Nanobody design against a bdelloid NAD(P)(+)--arginine ADP-ribosyltransferase

Target, NAD(P)(+)--arginine ADP-ribosyltransferase from Bdelloidea (possibly a single domain): MNEFDEAIEKLDIDNELQSLAMELEREGLKLGKRTEAEILINELHTLRGATPDKMGQGCLRLYSMQTFLYPQLNQFLREGDRTKIETYKPFVRLLCYYFNHPASIEVHSMEVYRGMNLSLSMINAYRKATESGISFRWAGFSSTSKNREFAEDFNTNTFFIMQLKKIYSRDKKAIDISIYSEFPEEEEVLLKPGVEFTVEKVKYDDRKKKHYIYLNVYI

Starting nanobody, numbered sequentially rather than by an antibody scheme: QVQLQESGGGLVQPGGSLRLSCAASGSPVSKLNNGWYRQAPGKQREQVATIGRGGSIYYADSVKGRFTISRDNAKNTVYLQMNSLKPEDTAVYYCNAEEYLDEDVFEASWGQGTQVTVSS

Folding the sequences together gives this model.
């Protein structure tokens, strides 16, 4: 269980949403993205007094919007910068809460895809990991797709082929969020922060100039 | 690979103090995200305190003002000073370390746990 899976009933939701709205305004000004901040704050205010289910759905919608929110949230998660913990903690907790809500569309064992541009050093790290058997984790939320053609069309130097494997856990680590996405054809599957994976193999396709990295992901 | 060894747990009366230690090997603690977690019987493991590789510190609301996390780079050790202990603090306390391959991907390591019991 990651650090953001604390029980939702321990949150003072209305106070946390107020604090988040204030911090989004501050971040929007700092980043020169006031319009995006206003959109986010308005959506956040519609969640006041909502049921936990509707709050989780609202958080998914906010996360999926083309704003500074998801890049900043994932940067916070990746850097472990605890000076921003009070800014993003409530949002991450609500989002992680929704992963386990009965209304979430759980993803079971299947194959999902993601294109990325990786440095040569990182590609080599994945290649070395095929021999170690060591498990790794992603620090942030990971966006993937059920649609291989769509995901591969981004023309990146690396393509992840991820075998999702359901393990012994009541914790849902992968959910289908396509109904909340601005791009439903993406068939997006969102992976929770801290999801564990191992590297099965790394292949290079010289014709496509693309590395194919095969992962086992434990959901 | 980072290896962690916890010590300093025990039995203490309410209002008392304990200091937990987590000795790390395999990587300098200054390059790790370190944390203390706890798990009470029948409950899920919860985050207590963390100290990031950049030095930022977090405390769970339930321990703020009573617990202090710190790091001694020379001894490669992370500490949790626990003051004003309450029966609700009774749990197995686990040390955690995260060592990053890059910004996004990390390997997590856990200690074996040390029991803290607060009772009269």
């Amino acid at each position: 269980m990651n650090e953001f899976d604390e029980a939702i009933e321990k949150l003072d939701i209305d106070n946390e949403l107020q604090s988040l709205a204030m911090e989004l305004e501050r971040e929007g000004l700092k980043l020169g993205k006031r319009t995006e901040a206003e959109i986010l704050i308005n959506e956040l205010h519609t969640l006041r007094g909502a049921t936990p289910d509707k709050m989780g759905q609202g958080c998914l919608r906010l996360y999926s919007m083309q704003t500074f929110l998801y890049p900043q949230l994932n940067q916070f998660l990746r850097e472990g910068d605890r000076t921003k913990i009070e800014t993003y903690k409530p949002f991450v907790r609500l989002l992680c809460y929704y992963f386990n809500h009965p209304a979430s569309i759980e993803v079971h064992s299947m194959e999902v895809y993601r294109g990325m541009n990786l440095s040569l050093s990182m590609i080599n790290a994945y290649r070395k990991a095929t021999e170690s058997g060591i498990s790794f984790r992603w620090a942030g939320f990971s966006s993937t797709s059920k649609n291989r053609e769509f995901a591969e069309d981004f023309n990146t130097n690396t393509f992840f082929i991820m075998q999702l494997k359901k393990i012994y856990s009541r914790d849902k680590k992968a959910i289908d969020i396509s109904i909340y996405s601005e791009f439903p054809e993406e068939e997006e599957v969102l992976l929770k922060p801290g999801v564990e994976f191992t590297v099965e193999k790394v292949k290079y396709d010289d014709r496509k100039k693309k590395h194919y990295i095969y992962l086992n992901v434990y959901i | 690979q980072v290896q962690l060894q916890e010590s300093g747990g025990g039995l203490v009366q309410p209002g008392g103090s304990l200091r937990l230690s987590c000795a790390a090997s395999g990587s300098p603690v200054s390059k790790l995200n370190n944390g203390w977690y706890r798990q009470a019987p029948g409950k899920q493991r919860e985050q207590v305190a963390t100290i990031g590789r950049g030095g930022s510190i977090y405390y769970a609301d339930s321990v703020k003002g009573r617990f202090t996390i710190s790091r001694d780079n020379a001894k490669n050790t992370v500490y949790l000073q626990m003051n004003s202990l309450k029966p609700e603090d009774t749990a197995v306390y686990y040390c955690n370390a995260e060592e990053y391959l890059d910004e996004d991907v990390f390997e997590a390591s856990w200690g074996q746990g040390t029991q803290v019991t607060v009772s009269s």

All structures and binding effects described here were computed, and none were measured.

The first candidate, S56N+I57L+F106Y, ranked higher than the starting nanobody. In CDR2, S56 had lain against the target's R82 and hydrogen-bonded to the backbone of G80 and R82, whereas N56 bonded to the backbone of E79. Position 57 went from grazing R82 to having no consistent contact. In CDR3, Y106 preserved the backbone pairing with the target's R137 and the packing against R137, W138 and A139. These contacts do not show which mutation helped. All three were kept in the working design.

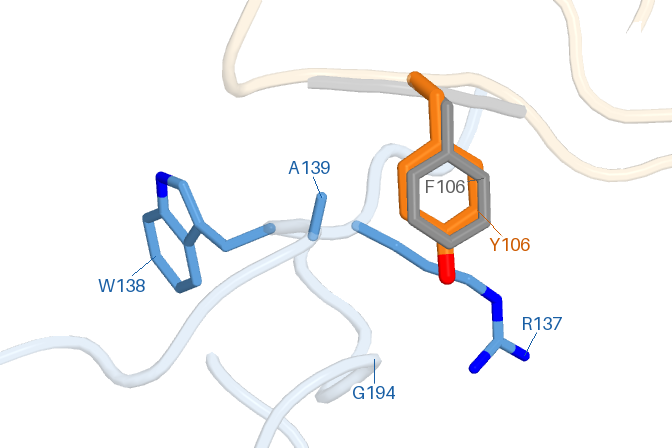
F106Y beside target residues R137, W138, A139 and G194, with the old side chain in gray, the new one in orange and the target's residues in blue. The close-ups each come from a single predicted structure, whose polar contacts are dashed; only those that persist from model to model count as bonds in the text.

Adding G54N+D102N made the modelled interaction stronger. G54 in CDR2 had made no lasting contact, but N54 hydrogen-bonded to the backbone of the target's E79. In CDR3, N102 rested against the target's M122 just as D102 had. Both the added bond and the removal of a charge beside a hydrophobic methionine could have contributed, and the pair was carried forward.

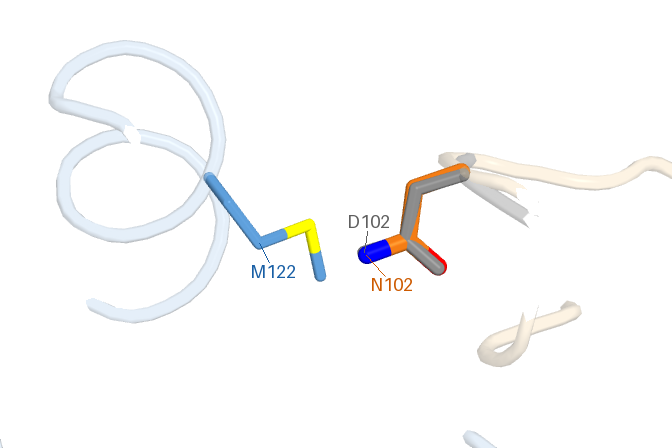
D102N next to the target's M122.

N54F+D104F was strongly disfavored by the calculation, which could not place the nanobody reliably. N54 had bonded to the backbone of the target's E79, something a phenyl ring cannot do. D104 in CDR3 had paired through its main chain with the target's A139, and a bulky ring may have been hard to accommodate there. The working design stayed as it was.

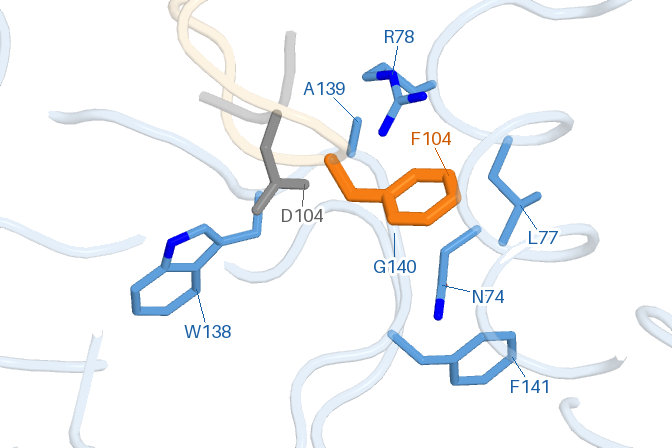
D104F laid onto the earlier design's pose, among target residues including R78, W138, A139 and G140.

The CDR3 candidate Y100F+A108E was predicted to bind better. F100 lay against the target's A139 as the tyrosine had, so that contact did not need the hydroxyl. A108 had only brushed the target's R137, while the longer, acidic E108 ran alongside it and formed a salt bridge. The binder's D104 also gained contact with the target's W138. The charge pair is a plausible source of the gain, although it was not tested alone. Both mutations joined the working design.

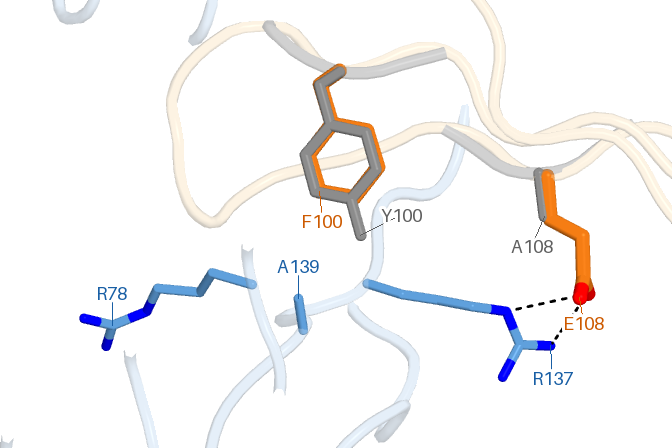
Y100F and A108E with target residues R78, R137 and A139.

With L101F+D104E+Y106G, the ranking fell sharply and no dependable binding mode emerged. L101 had sat against the target's M122 and F136. D104 by now made a salt bridge with the target's R78, touched W138 and hydrogen-bonded to the backbone of A139 and G140, while Y106 covered R137 through A139. Glutamate retains the charge but carries it farther out, and glycine removes the ring and loosens the chain, so several supports may have been disturbed at once. The candidate was dropped.

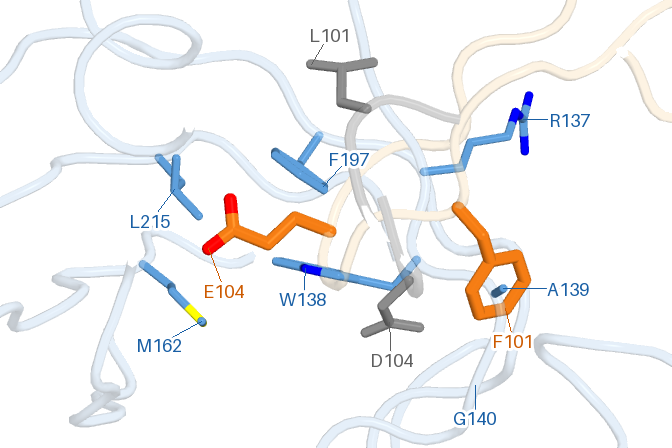
L101F and D104E laid onto the earlier design's pose, with target residues including R137, W138, A139, G140 and F197.

N102Y+D104W ranked far lower than the working design. Y102 stayed on the target's M122 and added packing and a hydrogen bond with Y126. W104 kept the main-chain pairing with A139 and touched R78, M116 and L118, but gave up the aspartate's salt bridge and its contact with W138. The rest of the loop shifted. The binder's E103 took up a salt bridge with R78, and L101 and V105 left M122 while reaching the target's A125 and F197, respectively. F100 also lost A139. The new contacts apparently did not make up for the old arrangement, and neither mutation was kept.

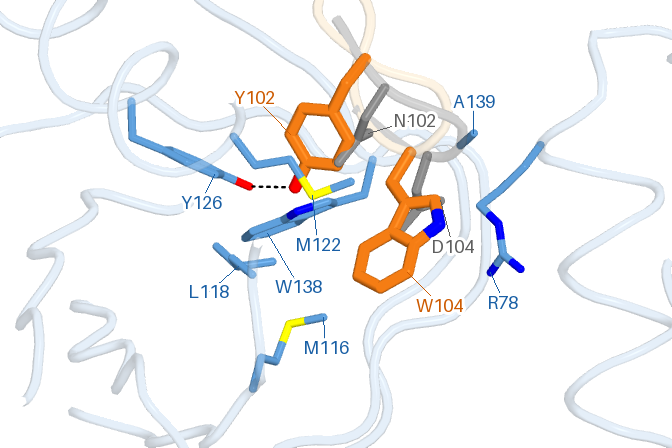
N102Y and D104W with target residues including R78, M122, Y126, W138 and A139.

The calculation heavily disfavored E103G+Y106Q and left its position on the target uncertain. E103 had only skimmed the target's R78, whereas Y106 had lain across R137, W138 and A139. Glutamine lacks the broad, flat face of an aromatic ring, which may explain the loss, though a more flexible loop with G103 could also have mattered. The pair was set aside.

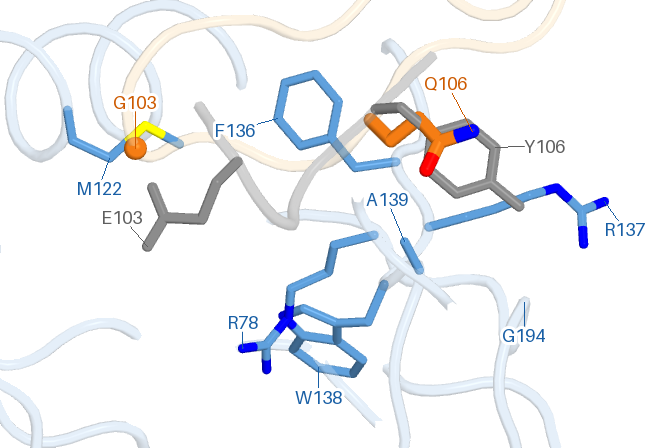
E103G and Y106Q laid onto the earlier design's pose, near target residues including R78, R137, W138 and A139.

L57I+F100V was also predicted to bind much worse, with no trustworthy placement. L57 had been in only marginal contact with the target's R82, and isoleucine restored the starting residue. F100 had rested on the target's A139, which a short, branched valine might not reach from the same loop shape. The working design was unchanged.

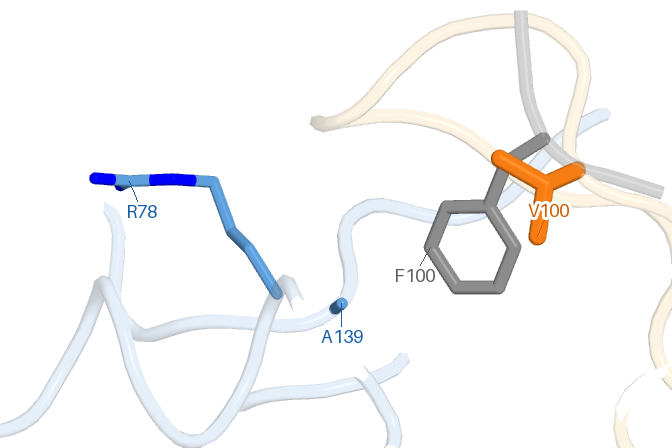
F100V near the target's R78 and A139.

For L101T+Y106F, the modelled interaction became much weaker, and the nanobody docked differently. The binder's residue 101 left the target's M122 and F136 and instead paired its backbone with A139. Residue 106 moved from R137, W138 and A139 over to M122 and A125. Since F106 had held the original arrangement in the starting design, the smaller, polar T101 is the likelier cause, but it was not isolated. Both mutations were discarded.

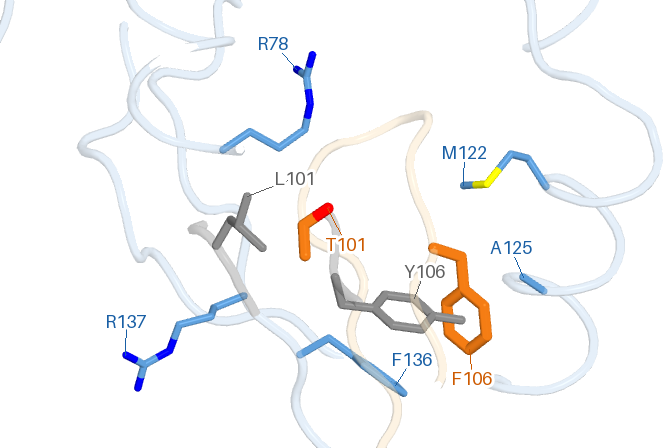
L101T and Y106F with the old binder laid onto the new pose, beside target residues R78, M122, A125, F136 and R137.

S30E+E98Q+E103D was favored by the calculation. Position 30 in CDR1 and position 98 in CDR3 had no regular contact with the target before or after, and D103 only grazed the target's R78, as E103 had. The new contacts appeared elsewhere, at the target's N-terminus. The binder's framework residue Q47 met N2 and hydrogen-bonded to the backbone of E3, and its Y58 settled against E3. The mutated residues' own contacts do not explain the improvement. This candidate became the working design.

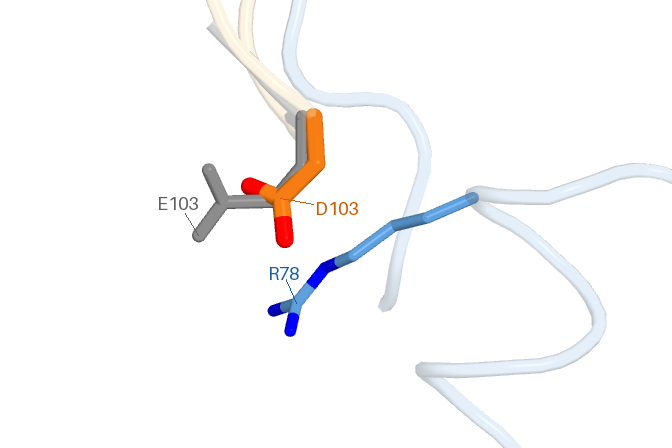
E103D near the target's R78.

F100P+L101W ranked much lower. P100 no longer held the target's A139. W101 kept F136 but traded M122 for the target's A125, Y126 and A129. Elsewhere in the binder, V105 moved from M122 to F197 and D103 gained a backbone hydrogen bond with R78, but R53 lost its bond to the R78 backbone and D104 lost one to the A139 backbone. A rigid proline next to a large tryptophan probably reshaped the loop. The mutations were not retained.

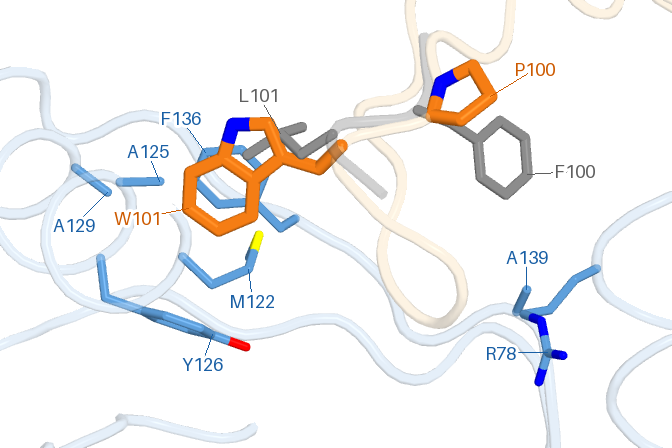
F100P and L101W with target residues including M122, A125, Y126, F136 and A139.

Predicted binding was far worse for L57Q+E107D. L57 had by this point formed a backbone hydrogen bond with the target's R82, while Q57 made no stable contact. E107 in CDR3 had spanned the target's I134 and F136, but D107 reached only F136, suggesting that the extra methylene of glutamate was useful for packing. The recently gained contacts of the binder's Q47 and Y58 with the target's N-terminus also disappeared. The working design stood.

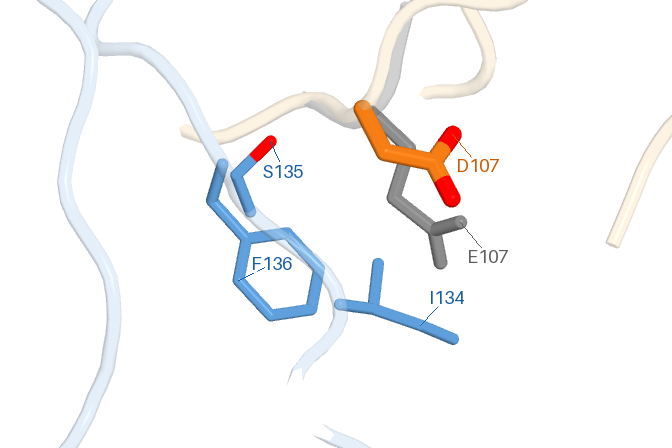
E107D beside the target's I134, S135 and F136.

L57W+D104V dropped far down the ranking and could not be positioned with confidence. Tryptophan added considerable bulk where L57 had bonded to the target's R82. Valine could reproduce neither the salt bridge from D104 to the target's R78 nor its side-chain hydrogen bond to the A139 backbone. Either change might have been responsible, and neither was adopted.

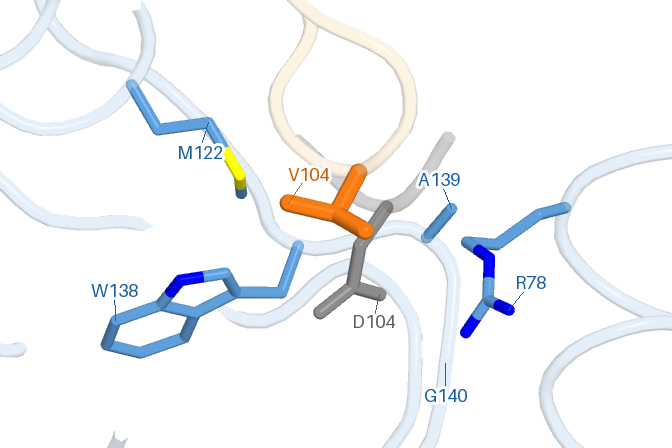
D104V with target residues R78, M122, W138, A139 and G140.

N54K+D104G made the modelled interaction substantially weaker. K54 replaced a hydrogen bond to the backbone of the target's E79 with a salt bridge to its side chain. G104 kept only the main-chain pairing with the target's A139, losing R78 and W138, and the binder's Q47 and Y58 again lost their added N-terminal contacts. Together with the other replacements at 104, this suggests that both the charge and the compact size of aspartate mattered, although each came with other mutations. The candidate was not taken forward.

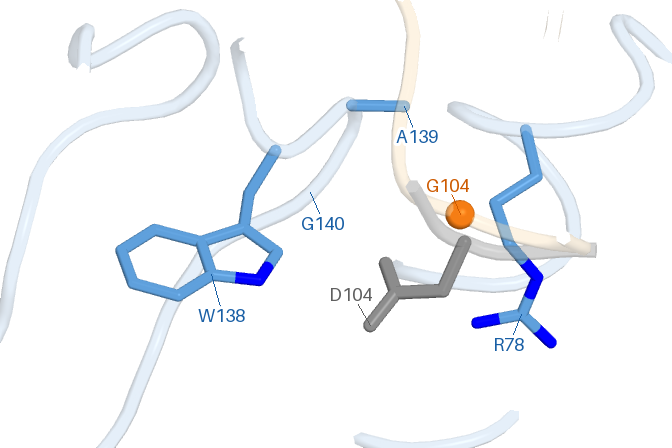
D104G with target residues R78, W138, A139 and G140.

Y58F+F100L+D103S was strongly disfavored, and its placement was unreliable. Y58 in CDR2 had lain against the target's E3 and R82 and hydrogen-bonded to E6, a bond that phenylalanine's ring cannot supply. L100 removed the aromatic ring that had met the target's A139, and S103 removed a negative charge near R78. The changes looked mild, but their separate effects could not be distinguished. None was kept.

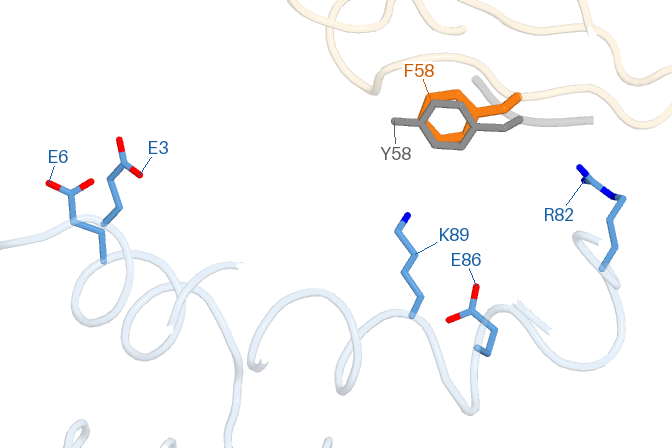
Y58F among target residues E3, E6, R82, E86 and K89.

The best design overall was the one reached with S30E+E98Q+E103D, which also carried S56N+I57L+F106Y, G54N+D102N and Y100F+A108E. It ranked far higher than the start, and its interface was predicted with confidence.

Final nanobody: QVQLQESGGGLVQPGGSLRLSCAASGSPVEKLNNGWYRQAPGKQREQVATIGRNGNLYYADSVKGRFTISRDNAKNTVYLQMNSLKPEDTAVYYCNAQEFLNDDVYEESWGQGTQVTVSS

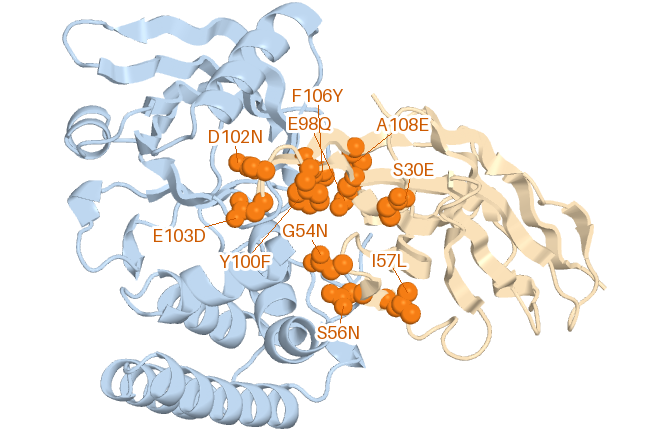
The final complex, with the target in pale blue, the binder in pale orange and the side chains that differ from the start as orange spheres.

The predictions favored a binder whose CDR3 paired backbone to backbone with the target's R137 and A139, through positions 106 and 104. The preferred side chains were a short acid at 104 for the target's R78, an aromatic ring at 106 over R137 to A139, and phenylalanine at 100 against A139. Medium-sized hydrophobic residues, L101 and V105, covered the target's M122 and F136, with neutral N102 alongside. Glutamate suited both 107, where it reached the target's I134 and F136, and 108, where it paired with R137.

In CDR2, the calculation favored asparagines at 54 and 56, which in the final model bonded to the backbone of the target's E79 and G80, along with L57 by R82 and Y58 bonding to E6. Framework residues R45 and Q47 held the target's N-terminus. Because mutations were always combined, these preferences remain inferences. The predictions argued against replacing D104, removing the ring at 100 or 106, changing L101 or L57, shortening E107, and adding bulk that gained new contacts at the expense of the established CDR3 fit.